# Designing a minibinder for HU-beta

The target is the DNA-binding protein HU-beta from *Alistipes dispar*. Its site combines a helical surface with neighbouring loops and a strand, where hydrophobic side chains lie among charged ones.

Target sequence: MNKRELVKAVAAESGFTGVEAARAANAMLRVIAQSLQRGERVSVPGFGAFSVRDRKGRTGHNPATGKAIRIEAKRVVKFKPGKALQFDAAPSGASKSVRKGVRR

Starting minibinder, 75 residues: SDGTFAIRMMEALFALVTGRSRRAERLLERIIREVRSPRKRRLAEIALEAVREGSREGFRRFLEAFERFLEEESQ

The two are predicted to dock like this:
């Protein structure tokens, strides 16, 4: 699902026009992005929380050549799912056991 | 700070668009009591009026004011 499809879903759920839904969605995304750029945590009750963490620079290796490469320091966005996004394990037949990845 | 205010306004907008207008109203009333900036208070007041009216025109005014606020914060 892309942003255009998300906007259509918001309009359908809210009863607002597509233009109104797009403006609301864009404003929310801007708040999230601008807040995270300032290093601020964004908590959406019931949904989850976004945060920024520093990733230290380090030396890695190019797997194709074996040569050392520099992996630069950067800020990364992390998301901690809230109650609404915590699910049971995938249905049987989809996996043998609990997966490390998040299920939707 | 401006980031905290913007996040709280976003929560109010989210509550409104998801049909939780009473929650949006309570959030905005709290914001208006706590914020010290006249500019931020006016935005929250526009939003509160929109929630109480329940009209498309009120909602449009809220969105326009909020968009303008966010644009100014990015300058």
């Amino acid at each position: 699902m892309n942003k255009r499809e998300l906007v259509k879903a918001v309009a359908a759920e809210s009863g607002f026009t597509g233009v109104e839904a797009a403006r609301a969605a864009n404003a929310m995304l801007r708040v999230i992005a601008q807040s995270l750029q300032r290093g601020e945590r964004v908590s959406v009750p019931g949904f989850g929380a976004f945060s920024v963490r520093d990733r230290k620079g380090r030396t890695g290796h190019n797997p194709a050549t074996g040569k050392a490469i520099r992996i630069e320091a950067k800020r990364v966005v992390k998301f901690k799912p809230g109650k609404a996004l915590q699910f049971d394990a995938a249905p049987s037949g989809a996996s043998k056991s609990v997966r490390k990845g998040v299920r939707r | 700070s401006d980031g905290t205010f913007a996040i709280r306004m976003m929560e109010a907008l989210f509550a409104l668009v998801t049909g939780r207008s009473r929650r949006a109203e309570r959030l905005l009333e709290r914001i208006i009591r706590e914020v010290r900036s006249p500019r931020k208070r006016r935005l929250a007041e526009i939003a509160l009026e929109a929630v109480r009216e329940g009209s498309r025109e009120g909602f449009r005014r809220f969105l326009e004011a909020f968009e303008r606020f966010l644009e100014e914060e990015s300058q």

The binder meets this site with helices 1 and 4. Each variant modifies the baseline, meaning the best design so far. All structures and outcomes here come from computation, and none from laboratory measurement.

## Variant 1

Problem: In binder helix 1, Leu13 rests against target Ala24 and Met28, and Val17 against target Phe16. Does phenylalanine in place of Leu13, with isoleucine in place of Val17, damage the interface?

Solution: Yes, predicted binding suffers greatly, and the baseline stays. No reliable bound arrangement emerges. The larger side chains may crowd the interface, but this pair cannot separate their effects.

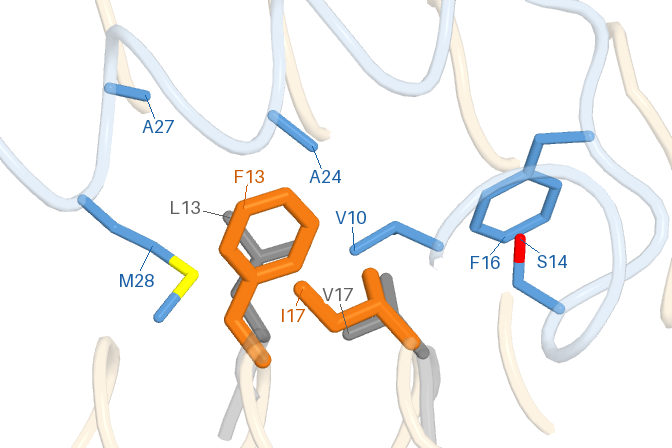
Phenylalanine in place of Leu13 and isoleucine in place of Val17, with old side chains gray, new ones orange, and target residues including Phe16, Ala24 and Met28 blue. These views use one predicted model apiece and draw its polar contacts as dashes; only those that persist from model to model count as bonds in the text.

## Variant 2

Problem: Met10, in binder helix 1, nestles among target Met28, Val31 and Ile32. Can leucine in its place be regarded as beneficial?

Solution: No, it is predicted to be detrimental. Leucine keeps those partners, but binder Ala6 loses target Val31. A branched side chain may fit here less comfortably than flexible methionine.

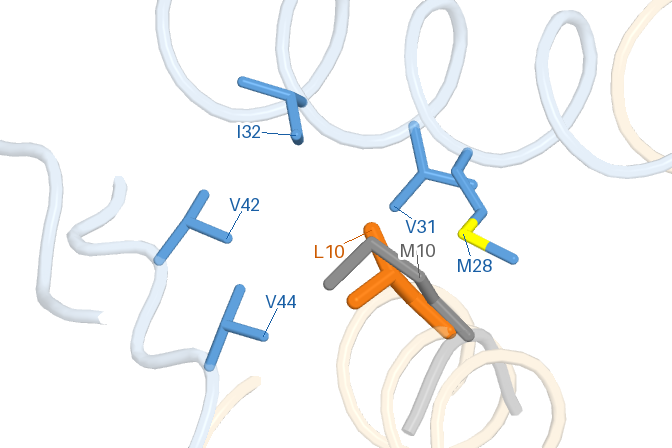
Leucine in place of Met10, near target Met28, Val31 and Ile32.

## Variant 3

Problem: Glu11, in binder helix 1, lies against target Pro45. With asparagine in its place, would binding suffer?

Solution: No, predicted binding improves, and this becomes the baseline. Asn11 hydrogen-bonds to the backbone of target Ser43. Its short amide probably suits the strand well enough to outweigh losing binder Ala6's contact with target Val31 and binder Glu64's salt bridge to target Arg23.

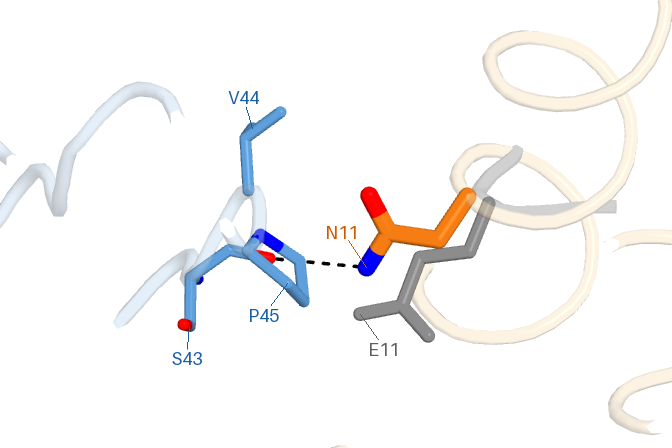
Asparagine in place of Glu11, near target Ser43, Val44 and Pro45.

## Variant 4

Problem: Binder Asn11 now bonds to the backbone of target Ser43. What is the verdict on leucine in its place?

Solution: Detrimental, by prediction, so asparagine stays. Leucine touches target Val44 and Pro45, and binder Arg60 gains a salt bridge to target Glu20. These apparently cannot replace the hydrogen bond, which a hydrocarbon side chain cannot make.

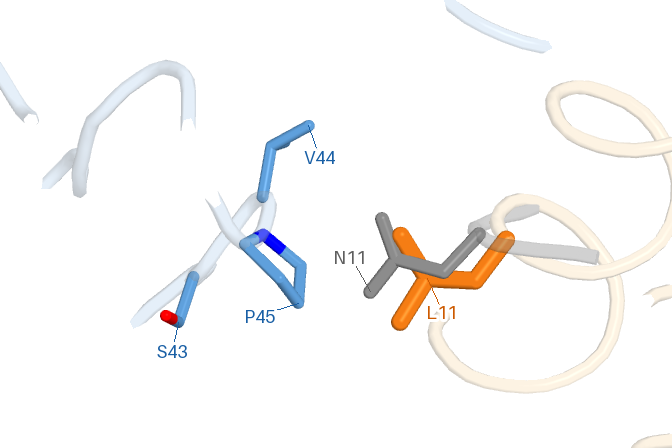
Leucine in place of Asn11, near target Ser43, Val44 and Pro45.

## Variant 5

Problem: Ile7, in binder helix 1, contacts target Ser35 and Val42. How does glutamine in its place stack up against the baseline?

Solution: Roughly level in predicted binding, and isoleucine stays. Glutamine still touches target Val42 and hydrogen-bonds to Ser35, Glu40 and the Arg41 backbone. These bonds may only repay the cost of removing water from polar groups.

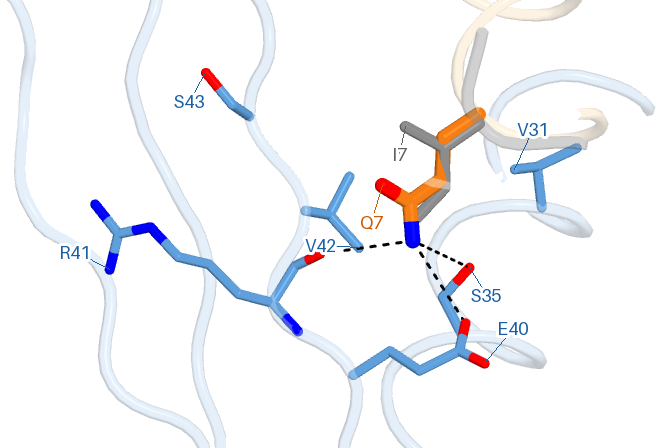
Glutamine in place of Ile7, near target Ser35, Glu40, Arg41 and Val42.

## Variant 6

Problem: In binder helix 4, Phe66 touches target Ala27, while Leu70 covers target Ala27, Arg30 and Val31 and shares a backbone hydrogen bond with Arg30. In which direction does glutamine in place of Phe66, with alanine in place of Leu70, push binding?

Solution: Downward, as computed. Gln66 only grazes target Val31, Ala70 has no lasting contact, and binder Glu71 loses its salt bridge to target Arg30. Together, the replacements probably remove too much hydrophobic cover.

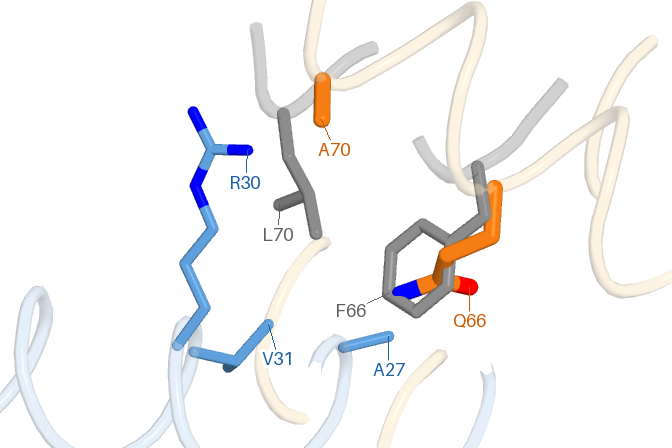
Glutamine in place of Phe66 and alanine in place of Leu70, near target Ala27, Arg30 and Val31.

## Variant 7

Problem: Binder Leu13 sits against target Ala24 and Met28. Does aspartate in its place harm the interface?

Solution: Yes, predicted binding suffers severely. The binder can no longer be placed with confidence, plausibly because burying a charge against nonpolar residues is costly.

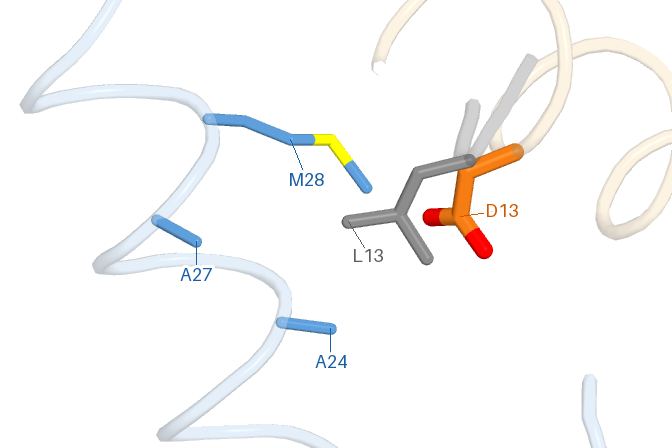
Aspartate in place of Leu13, overlaid on the earlier design's pose near target Ala24, Ala27 and Met28.

## Variant 8

Problem: Binder Ile7 meets target Ser35 and Val42, and binder Leu13 meets target Ala24 and Met28. Can valine in place of Ile7, with phenylalanine in place of Leu13, be considered beneficial?

Solution: No, the pair is predicted to be highly detrimental. Val7 keeps only target Val42, while Phe13 retains leucine's partners. The contacts hardly explain so large a drop, although Phe13, shared with variant 1, may be too bulky.

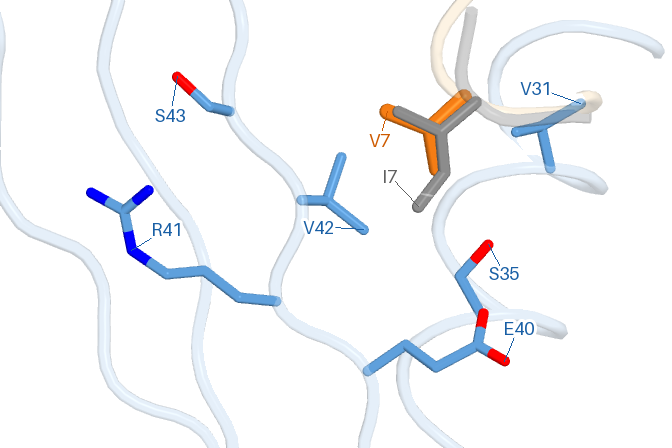
Valine in place of Ile7, near target Ser35 and Val42.

## Variant 9

Problem: Arg56, in binder helix 4, touches target Phe16 and forms a salt bridge with Glu20. If histidine took its place, would binding suffer?

Solution: No, modelled binding improves, and His56 joins the baseline. It lies against both target residues and hydrogen-bonds to Glu20. A compact ring may hold this position with less loss of mobility than arginine's long chain.

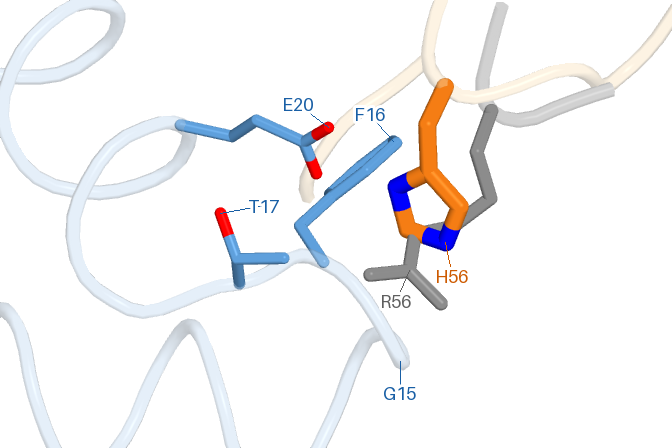
Histidine in place of Arg56, near target Phe16 and Glu20.

## Variant 10

Problem: Binder Ile7 contacts target Ser35 and Val42, while binder Leu70 covers target Ala27, Arg30 and Val31. What is the verdict on leucine in place of Ile7 with methionine in place of Leu70?

Solution: Detrimental to predicted binding. Leu7 trades target Ser35 for Val31, and Met70 loses target Ala27. Both remain hydrophobic, suggesting that shape matters, though neither can be blamed alone.

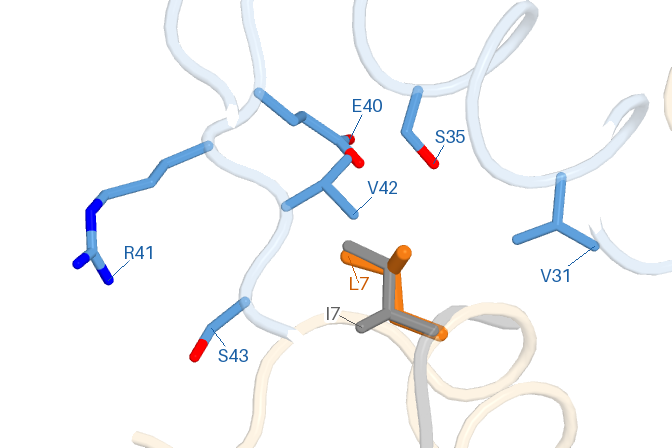
Leucine in place of Ile7, near target Val31, Ser35 and Val42.

## Variant 11

Problem: The binder's own Arg23, in helix 2, just brushes target Pro45. How does valine in its place compare with the baseline?

Solution: About level in the prediction, so arginine stays. Valine makes no persistent target contact, and the position is probably too peripheral to matter much.

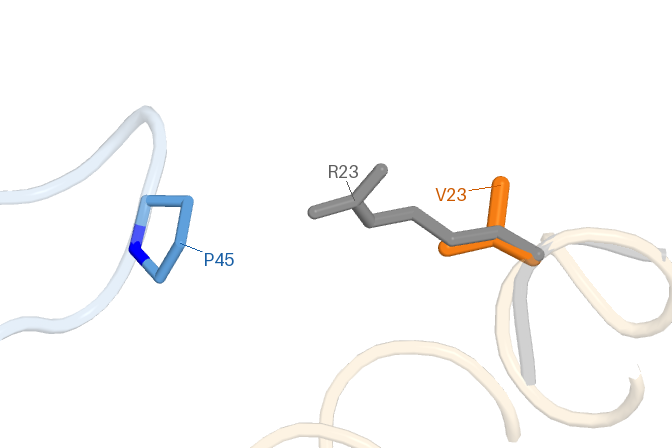
Valine in place of binder Arg23, shown with target Pro45.

## Variant 12

Problem: Binder Met10 contacts target Met28, Val31 and Ile32. Which way does tyrosine in its place push binding?

Solution: Sharply downward, by prediction. Tyrosine keeps those partners and adds target Val44, so lost contacts are not the explanation. Like leucine, the rigid ring may adapt to this hydrophobic patch less well than methionine, and its hydroxyl may be costly to bury.

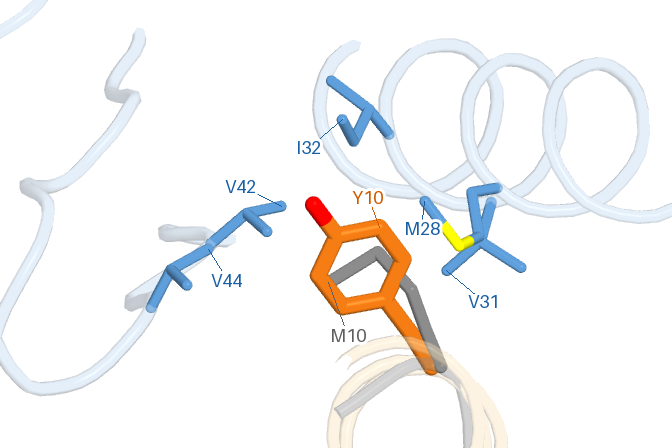
Tyrosine in place of Met10, near target Met28, Val31, Ile32 and Val44.

## Variant 13

Problem: Glu71, in binder helix 4, forms a salt bridge with target Arg30. Does aspartate in its place damage the interface?

Solution: No, binding is expected to hold, and the baseline keeps glutamate. Aspartate preserves the bridge, probably because flexible arginine can accommodate the shorter acid.

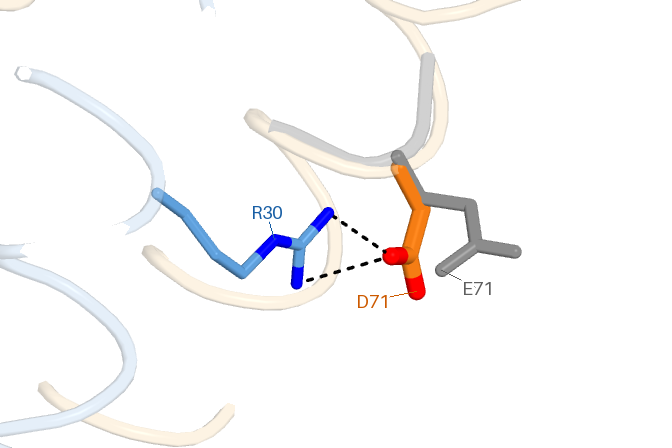
Aspartate in place of Glu71, near target Arg30.

## Variant 14

Problem: Binder Val17 touches target Phe16, and Glu67, in binder helix 4, forms a salt bridge with target Arg23. Is glutamate in place of Val17, with aspartate in place of Glu67, beneficial?

Solution: No, predicted binding is far worse, and no dependable complex emerges. A charge beside target Phe16 is a plausible cause, but the shorter acid at position 67 may contribute.

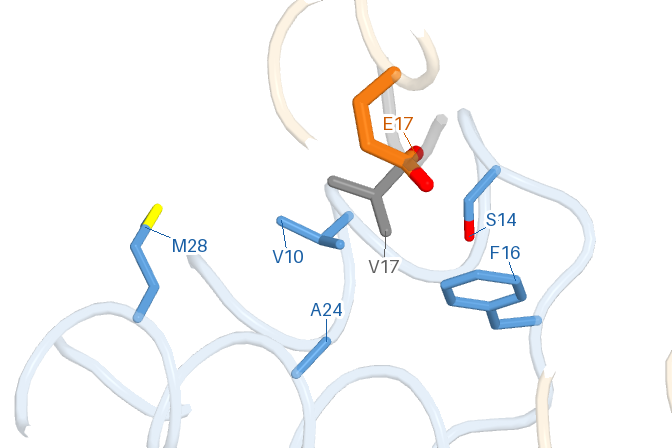
Glutamate in place of Val17, near target Val10, Ser14 and Phe16.

## Variant 15

Problem: In binder helix 4, Phe59 contacts target Phe16 and Glu20, and Leu63 contacts target Glu20, Arg23 and Ala24. With leucine in place of Phe59 and phenylalanine in place of Leu63, would binding suffer?

Solution: No, computed binding improves, and both replacements enter the baseline. Each position keeps its partners, while binder Leu70 gains a backbone hydrogen bond with target Gln34. Moving the ring one turn along may seat the helix better, though the individual contributions are unknown.

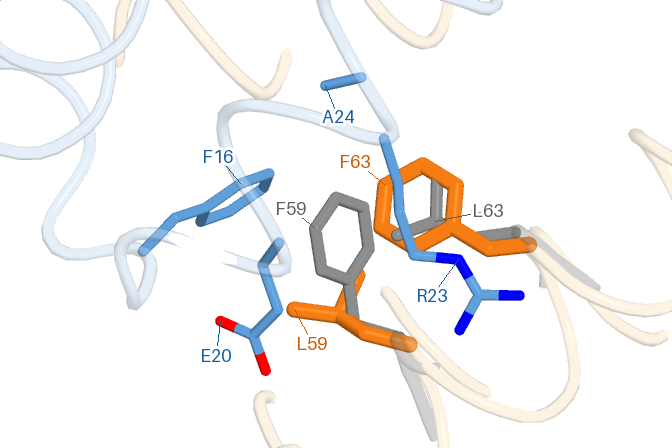
Leucine in place of Phe59 and phenylalanine in place of Leu63, near target Phe16, Glu20, Arg23 and Ala24.

## Variant 16

Problem: Binder Val17 rests against target Phe16. What is the verdict on isoleucine in its place?

Solution: Neutral in the prediction, so valine stays. Isoleucine keeps target Phe16 and also reaches Val10 and Ser14, without evident benefit. Its tolerance here, albeit on a newer baseline, further implicates Phe13 in variant 1.

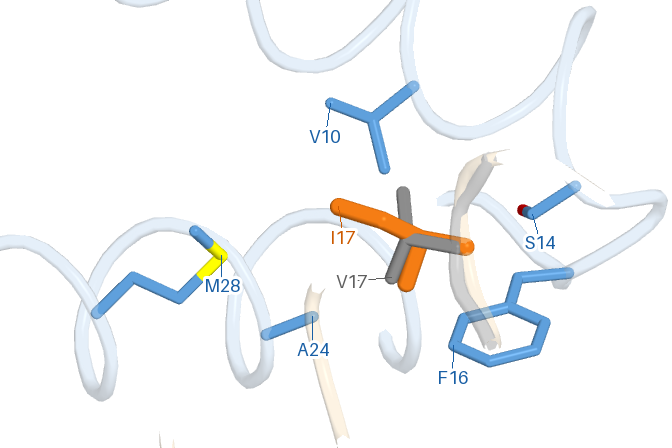
Isoleucine in place of Val17, near target Val10, Ser14 and Phe16.

## What this target wants

The best design is variant 15, which carries Asn11, His56, Leu59 and Phe63. It has a confidently modelled interface and is predicted to bind far better than the start.

Final sequence: SDGTFAIRMMNALFALVTGRSRRAERLLERIIREVRSPRKRRLAEIALEAVREGSHEGLRRFFEAFERFLEEESQ

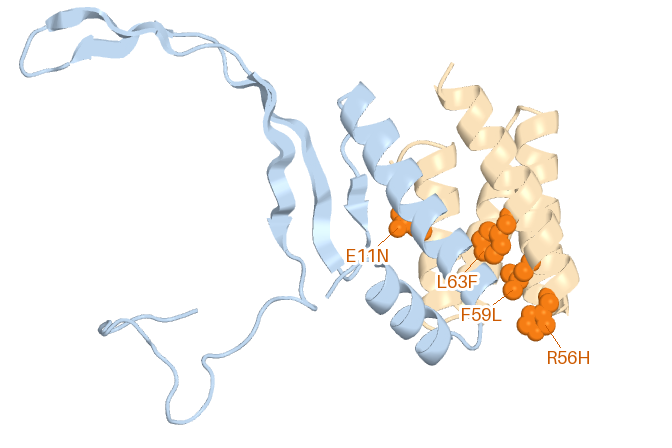
The final complex, with the target pale blue, the binder pale orange and side chains that differ from the start as orange spheres.

On binder helix 1, the predictions favor closely fitted hydrophobic side chains: flexible Met10 against target Met28, Val31 and Ile32, Leu13 against target Ala24 and Met28, and valine or isoleucine at position 17 beside target Phe16. By the target's strand, they favor Asn11 bonding to the Ser43 backbone, with isoleucine or glutamine at binder position 7.

On helix 4, they favor His56 bonding to target Glu20, Leu59 together with Phe63, and bulky Phe66 and Leu70 over target Ala27 and Val31. Binder Glu67 pairs with target Arg23, and either acid at position 71 serves target Arg30.

The predictions disfavor leucine or tyrosine at binder position 10, leucine at 11, and aspartate at 13. Paired replacements also warn, less conclusively, against phenylalanine at 13, charge at 17, and stripping hydrophobic bulk from 66 and 70.